The target is 5-hydroxyisourate hydrolase from Episquamata.

Target sequence: RSSLLPGREGAARGGTSSARAGGAHAGLSAWIQVASSSEGHHTYLSVHALNVLTGLPATGLAVHLSQLRDPNQAWMELMTSATSTDGRMDKSQLASLQLESGTYKLRFATGEYWQQQGLSSFYPYVEVVFTITKAERKVHVPLLLSPYSYVTYRGS

Starting binder sequence: NRLYEELMRLIEQAEKLAESIEDDEDRDMARMLIEIVKDMAERGGPNEEGIRVLIRILRNILRFFEQ

Backbone model:
């Protein structure tokens, strides 16, 4: 289950690259990022889809990411994309969402994916609902997909 | 059975490759794919055609992760 350790904040006090922020005038943008120190609670999400029939990436698979809104139990869509040639959702786009703890859903348009390849799928789509806790700085969600089965798990 | 022996050999080869993958996400995914193939090989005792399909999947896995 998703149970990884809490965020180790960046070394804002330290003297490294971003840690030289105290001495360097990195511009307003860098200061704004530091002023959003609650960002130390956000999580990097990565998503990777593989076509099990071929053993190759699932390219062009449409994916929707949504967050569950309290208390209405309604889903709010955060991002719509398609997997790249390496089967991944763009990490920079995902990072820009600054995901915090909460309940999320990935919806993969698997029926369309297989239909475009001349195959029918038992699943018109696949949804994966998962949680991100404050302890987790990184969450990886792989999808191993065939027309009649799928496997997902919390990756490393 | 020659096909089954080839399948088991490819599984072993794929397991060794997976452990050499530097990227954590790729390594974990390769490991999981290999476990799925092993489960398919064990479950339902595939006929020759089923074994050939599993061999093809493993060969594609090896090619993809060797890049």
């Amino acid at each position: 289950r998703s149970s990884l350790l809490p965020g180790r904040e960046g070394a804002a006090r330290g003297g490294t690259s971003s840690a030289r922020a105290g001495g360097a005038h990195a511009g307003l943008s860098a200061w704004i990022q530091v002023a959003s120190s609650s960002e130390g609670h956000h999580t990097y999400l990565s998503v990777h889809a593989l076509n099990v029939l071929t053993g190759l990436p699932a390219t062009g698979l449409a994916v929707h990411l949504s967050q569950l809104r309290d208390p209405n139990q309604a889903w709010m869509e955060l991002m719509t994309s398609a997997t790249s040639t390496d089967g991944r959702m763009d990490k920079s786009q995902l990072a820009s969402l600054q995901l915090e703890s909460g309940t999320y859903k990935l919806r993969f348009a698997t029926g369309e994916y297989w239909q475009q390849q001349g195959l029918s799928s038992f699943y018109p789509y696949v949804e994966v609902v998962f949680t991100i806790t404050k302890a987790e700085r990184k969450v990886h969600v792989p999808l191993l997909l065939s027309p009649y089965s799928y496997v997902t798990y919390r990756g490393s | 059975n020659r096909l089954y022996e080839e399948l088991m050999r490819l599984i072993e080869q794929a397991e060794k490759l997976a452990e050499s993958i530097e990227d954590d996400e790729d390594r974990d995914m390769a490991r999981m794919l290999i476990e799925i193939v092993k489960d398919m090989a064990e479950r339902g005792g595939p006929n020759e055609e089923g074994i050939r399909v599993l061999i093809r999947i493993l060969r594609n896995i090896l090619r993809f992760f060797e890049q």

All structures and outcomes here are computed by a prediction model, not measured, and real binding may differ.

## Trial 1: Along helix 2

D26E, M29H, M32A and I36Q all fall in the binder's second helix. The starting design, our first baseline, cannot be placed reliably on the target, so the old residues have no known partners. The set is expected to hurt. The variant's placement is just as uncertain, leaving no contacts to explain the result.

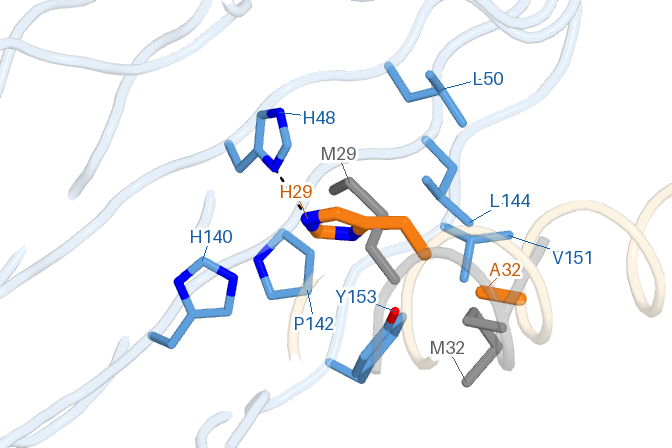
M29H and M32A near target H48, L50, L144 and Y153, with old side chains gray, new ones orange and target residues blue. Here and below, any dashes link polar atoms that lie close in one sampled model; the text goes by what most predictions agree on, which may be fewer bonds.

## Trial 2: Position 25

E25N replaces a helix 2 glutamate, also without known partners, with a shorter, neutral amide. It is predicted to improve binding greatly and becomes the baseline. The binder now has a defined position, with N25 resting against target H140 and hydrogen bonding to the backbone of target S156. Shorter reach or loss of the charge may be responsible.

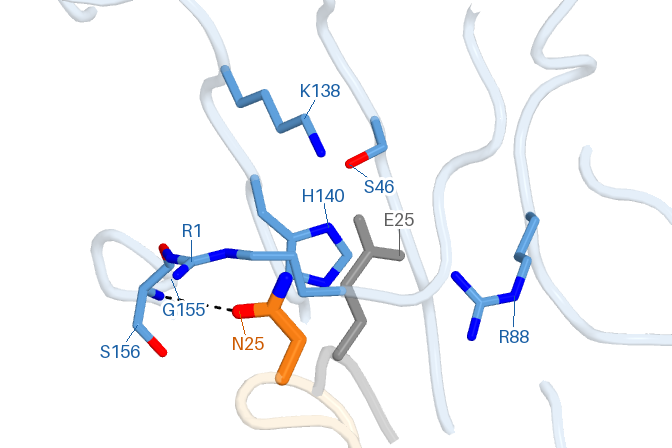
E25N near target K138, H140 and S156.

## Trial 3: Position 57

I57A trims a helix 3 residue that lies against target L53 and T54. This is predicted to be beneficial and is carried forward. Alanine only grazes the target from V52 to G55, and binder L33 loses contact with target G55. The branched isoleucine may have fitted awkwardly against this loop.

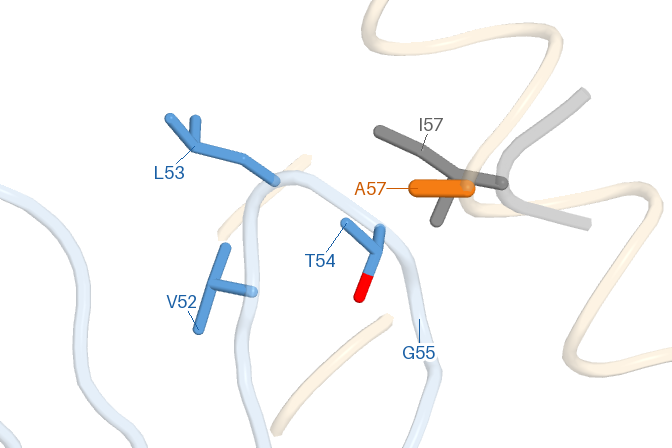
I57A beside target V52, L53, T54 and G55.

## Trial 4: Position 25

N25D puts a negative charge on the residue touching target H140 and S156. It is predicted to weaken binding sharply. D25 keeps those contacts and adds a hydrogen bond to S156, while binder L33 loses target L50. The extra bond may not repay the cost of drawing a carboxylate out of water without a salt bridge.

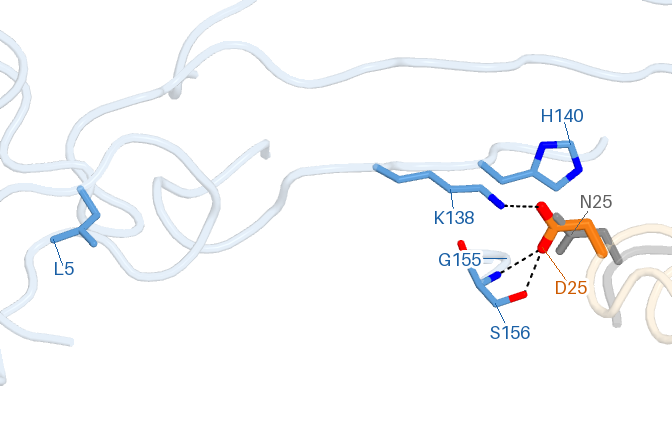
N25D near target K138, H140 and S156.

## Trial 5: A loop and two helices

This trial combines D23L, L33Y, V53I and A57W. Binder D23, in a loop, has no lasting partner; L33 meets target L50 and V52, V53 meets target L53, and A57 skims the target's V52–G55 stretch. The combination is predicted to be strongly deleterious. The binder no longer docks reliably. Two added aromatic rings could crowd the interface, but no substitution can be singled out.

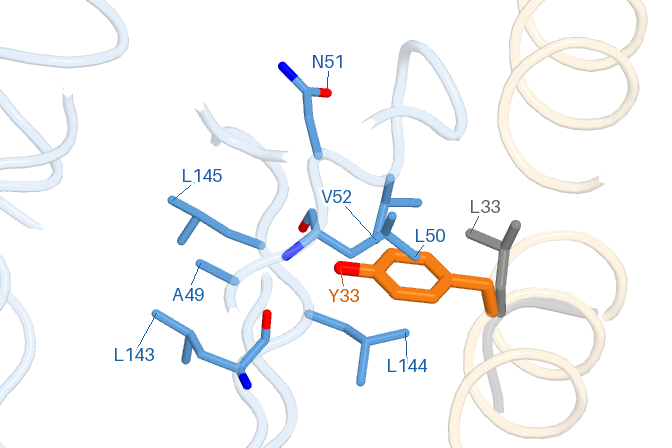
L33Y, laid onto the earlier design's pose, near target L50, V52 and L144.

## Trial 6: Position 29

M29I alters a helix 2 residue that nestles among target H48, L50, P142 and L144, its backbone hydrogen bonded to target Y153. It is expected to hurt badly. The binder's placement becomes uncertain. Isoleucine is also hydrophobic, but branches next to the backbone and probably cannot follow methionine's long, flexible path.

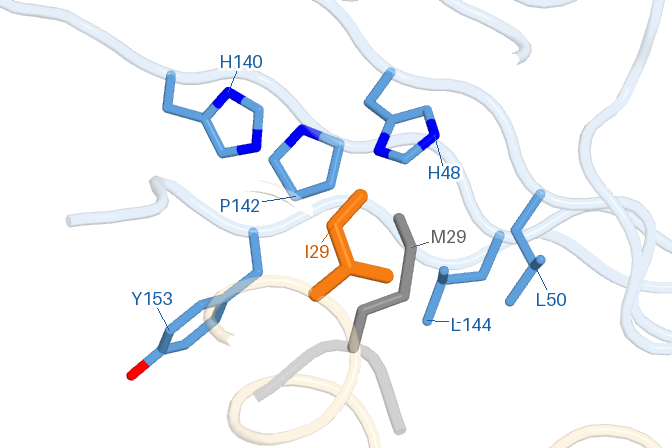
M29I among target H48, L50, P142 and L144.

## Trial 7: Position 32

M32E changes the helix 2 methionine covering target L144, V151 and Y153. The model predicts that it severely impairs binding. Glutamate still reaches L144 and Y153 but not V151. A carboxylate with only a short carbon stem is likely a poor match for this nonpolar patch.

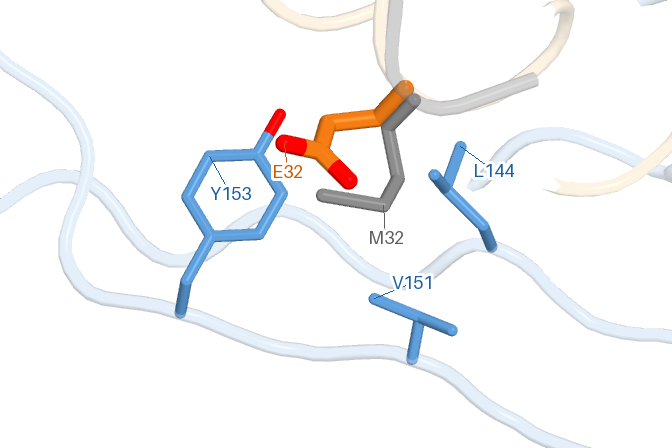
M32E facing target L144, V151 and Y153.

## Trial 8: Helices 2 and 3

N25D, L33A, V37A and F64Y come together. Binder N25 touches target H140 and S156, L33 touches target L50 and V52, and neither V37 nor F64 has a consistent partner. The set is predicted to strengthen binding and becomes the baseline.

The binder shifts on the target. Y64, in helix 3, hydrogen bonds to target H48 and to D86, including its backbone, and lies against both residues as well as L50 and P57. D25 keeps the H140 and S156 contacts and forms a salt bridge with target K138. A33 only brushes target L50 and L144, and A37 makes no lasting contact. Binder D28 gains target Y153, and M32 gains target L4.

N25D alone was expected to hurt, so its effect may depend on a pose that pairs its charge. The tyrosine hydroxyl plausibly supplies an anchor and the smaller A33 room to move, though neither is tested alone.

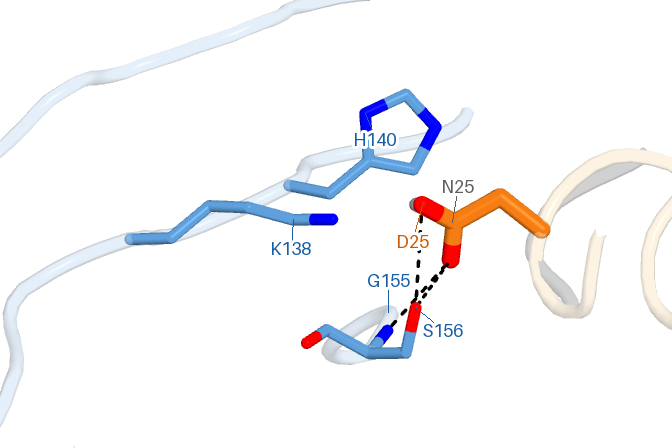
N25D near target K138, H140 and S156, with the old binder laid onto the new pose.

## Trial 9: Positions 28, 33, 35 and 61

The substitutions are D28L, A33L, E35F and I61Q. Binder D28 leans on target Y153, A33 brushes target L50 and L144, E35 has no regular partner, and I61 sits against target G55. Together they are predicted to weaken binding substantially.

L28 keeps Y153, L33 meets L50 and V52, F35 finds no partner, and Q61 hardly reaches G55. Binder V53 and R56 gain contacts with target L53, but binder M32 loses target L4, N60 loses G55, and Y64 loses its hydrogen bond to H48. Restoring leucine at 33 may disturb the shifted pose, although the other substitutions could contribute.

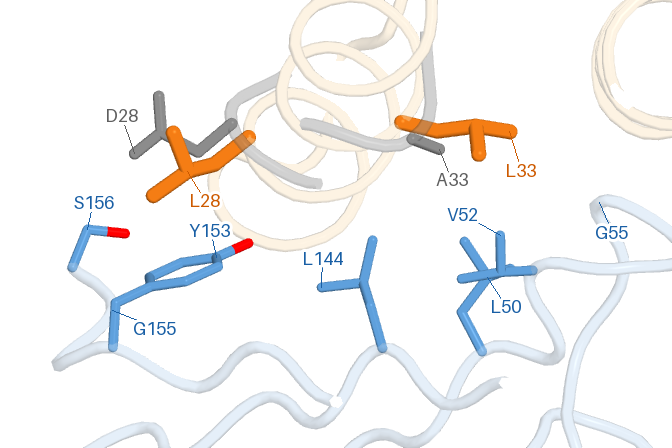
A33L and D28L near target L50, V52 and Y153.

## Trial 10: Position 29

M29V shortens the residue contacting target H48, L50 and P142, whose backbone bonds to target Y153. It is predicted to be highly deleterious. Valine retains only H48 and L50, while binder D28 loses Y153 and M32 loses target L4. As with isoleucine, early branching and limited reach seem ill suited to this site.

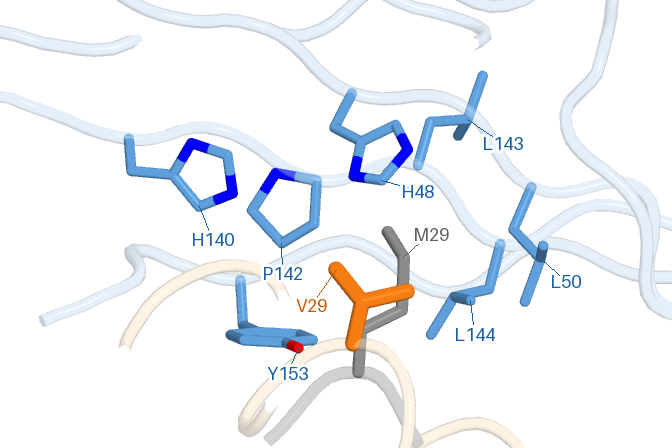
M29V among target H48, L50, P142 and Y153.

## Trial 11: Position 29

M29Q places a polar side chain of similar length where methionine meets target H48, L50 and P142. This is expected to hurt. Q29 hydrogen bonds to H48 and its backbone, touches L50 and L144 and keeps the Y153 bond, but misses P142. Binder F65 gains L50, while Y64 loses its bond to the backbone of target D86. An unbranched stem may explain the milder penalty than valine's, with the amide still less suitable than a nonpolar tip.

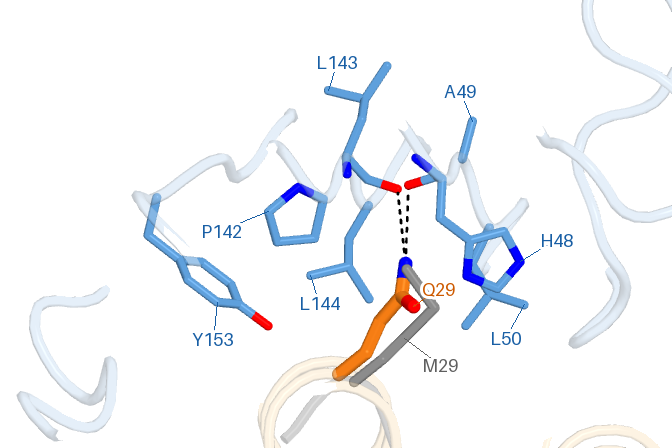
M29Q among target H48, L50, L144 and Y153.

## Trial 12: Position 32

M32W enlarges the residue touching target L4, L144, V151 and Y153. The substitution is predicted to be neutral, and the baseline stays. Tryptophan covers the same patch, with target L5 in place of L4. Binder D26 loses a salt bridge with target R88, and Y64 its bond to the D86 backbone. The site apparently has room for a ring, without net gain.

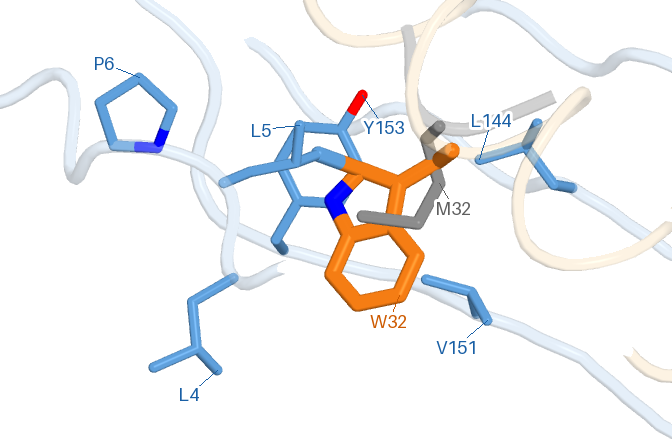
M32W near target L5, L144, V151 and Y153.

## Trial 13: Position 32

M32R brings a positive charge to the methionine's place against target L4, L144, V151 and Y153. It is expected to make little difference and is not kept. Arginine retains only L144 and Y153, and binder D28 loses Y153. Glutamate touched the same pair in an earlier baseline, so contacts alone do not separate them. Arginine's longer stem may cover the patch while holding its charge toward water.

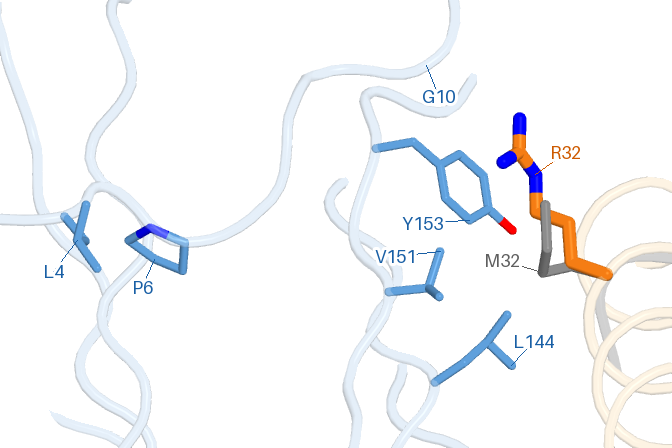
M32R near target L4, L144 and Y153.

## Trial 14: Position 56

R56Q removes the charge from a helix 3 residue that just grazes target T54. Predicted binding is essentially unchanged, so the baseline stands. Glutamine grazes T54 too, and binder M32 loses target L4. This position seems peripheral.

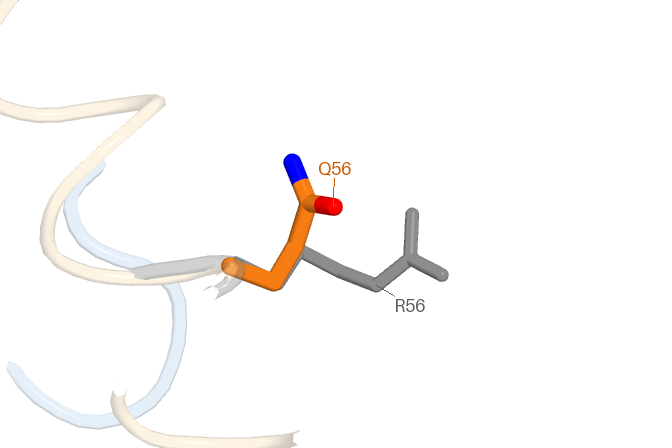
R56Q, with no target residue close enough to be drawn.

## Trial 15: Positions 35, 36, 39 and 57

This trial makes E35Q, I36V, D39L and A57L. Binder E35 has no regular partner, I36 fits against target V52, L144 and V151, D39 brushes target R1, and A57 rests on target T54. The set is predicted to impair binding markedly.

V36 only skims L144 and V151, L57 contacts V52 instead of T54, and Q35 and L39 have no lasting partners. Binder D28, M32 and I61 lose target Y153, L4 and G55, respectively. Thinner packing at 36 and branched bulk at 57 are plausible causes that cannot be separated here.

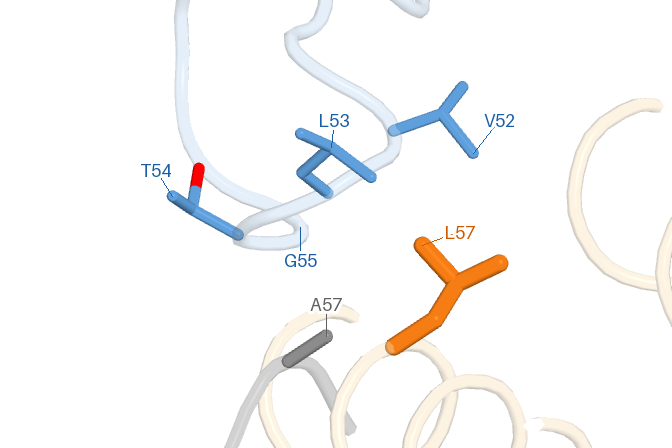
A57L beside target V52, L53, T54 and G55.

## Trial 16: Position 35

E35S shrinks a helix 2 residue with no consistent target contact. It is expected neither to help nor to hurt and is left out. Serine likewise finds no partner, so the position probably contributes little. Binder M32 again loses target L4, suggesting that this contact is dispensable.

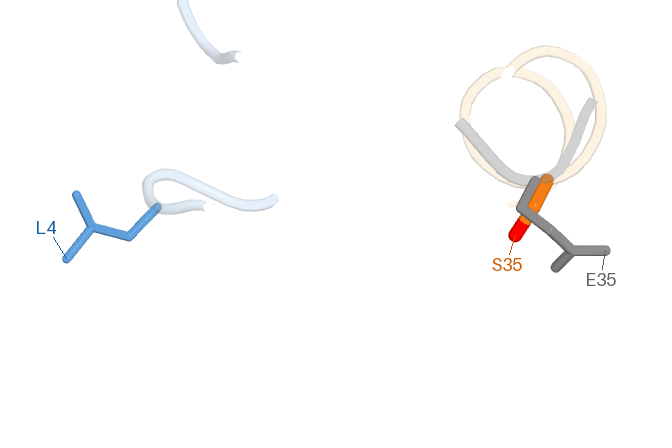
E35S with target L4.

## Trial 17: Positions 28, 53, 57 and 64

D28F, V53F, A57Q and Y64H are made together. Binder D28 touches target Y153, V53 grazes target L53, A57 meets target T54, and Y64 bonds to target H48 and D86 while lying against L50 and P57. The combination is predicted to be neutral and is not adopted.

F28 keeps Y153, F53 contacts L53, and Q57 hydrogen bonds to the backbone of target V52 and L53. H64 preserves tyrosine's packing and its H48 bond, but not the D86 bonds. Binder M40 gains L53 and I61 gains a backbone hydrogen bond with target G55, whereas M29 loses its Y153 bond and M32 loses L4 and V151. Gains and losses may cancel.

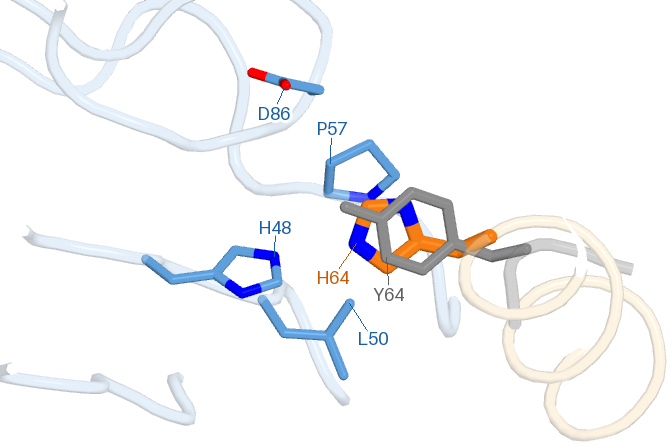
Y64H among target H48, L50, P57 and D86.

## Trial 18: Position 53

V53M lengthens a helix 3 residue in slight contact with target L53. No appreciable change in binding is predicted, and valine stays. Methionine lies more fully against L53, while binder M32 loses target L4. Extra packing here appears to add little.

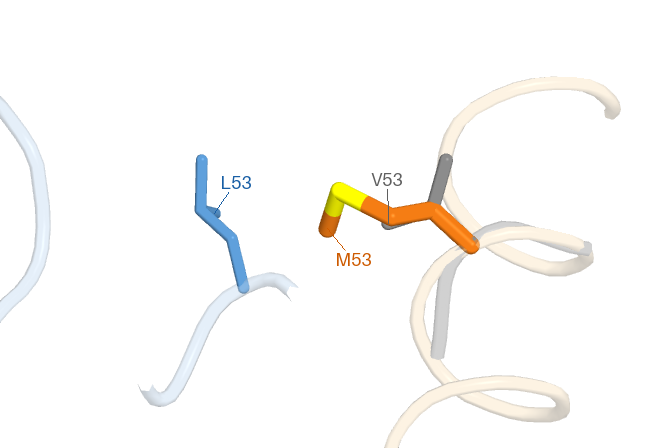
V53M beside target L53.

## The resulting design

The best design comes from trial 8. It carries E25D, L33A, V37A, I57A and F64Y, and is predicted to bind far better than the start, with a well-defined interface.

Final binder sequence: NRLYEELMRLIEQAEKLAESIEDDDDRDMARMAIEIAKDMAERGGPNEEGIRVLIRALRNILRYFEQ

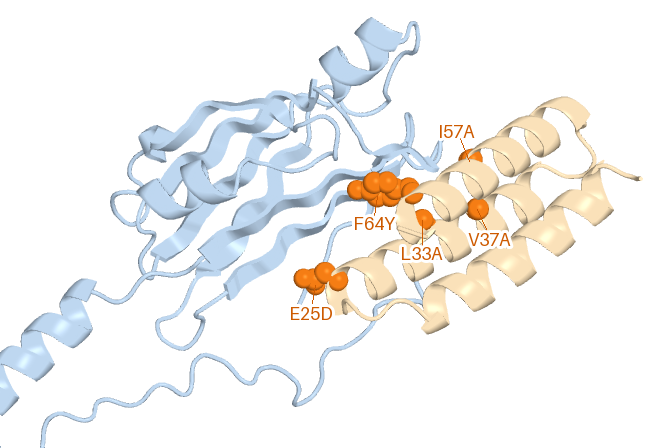
The whole final complex, with the target pale blue, the binder pale orange and side chains that differ from the start as orange spheres.

The predictions favor a nonpolar core on binder helix 2. Position 29 prefers long, unbranched methionine against target H48, L50 and P142; isoleucine, valine and, less severely, glutamine are disfavored. Position 32 covers target L144, V151 and Y153 and accepts methionine, tryptophan or arginine, but not glutamate. Binder I36 extends this core to target V52, though it is never varied alone.

On helix 3, the modelled interface uses a hydrogen-bonding aromatic at 64 against target H48 and D86, while binder N60 and I61 meet target G55. Alanine is favored over isoleucine at 57, and glutamine is tolerated there in combination. Alanine at 33 accompanies the best pose. Large hydrophobic residues at either position warrant caution.

Around the core, binder D24, D25, D26 and E42 form predicted salt bridges with target R8, K138, R88 and R1, respectively. The predictions favor asparagine at 25 in the earlier pose and accept aspartate where it pairs with K138, so an unpaired acid there is best avoided. Single substitutions at binder positions 35, 53 and 56 are expected to matter little.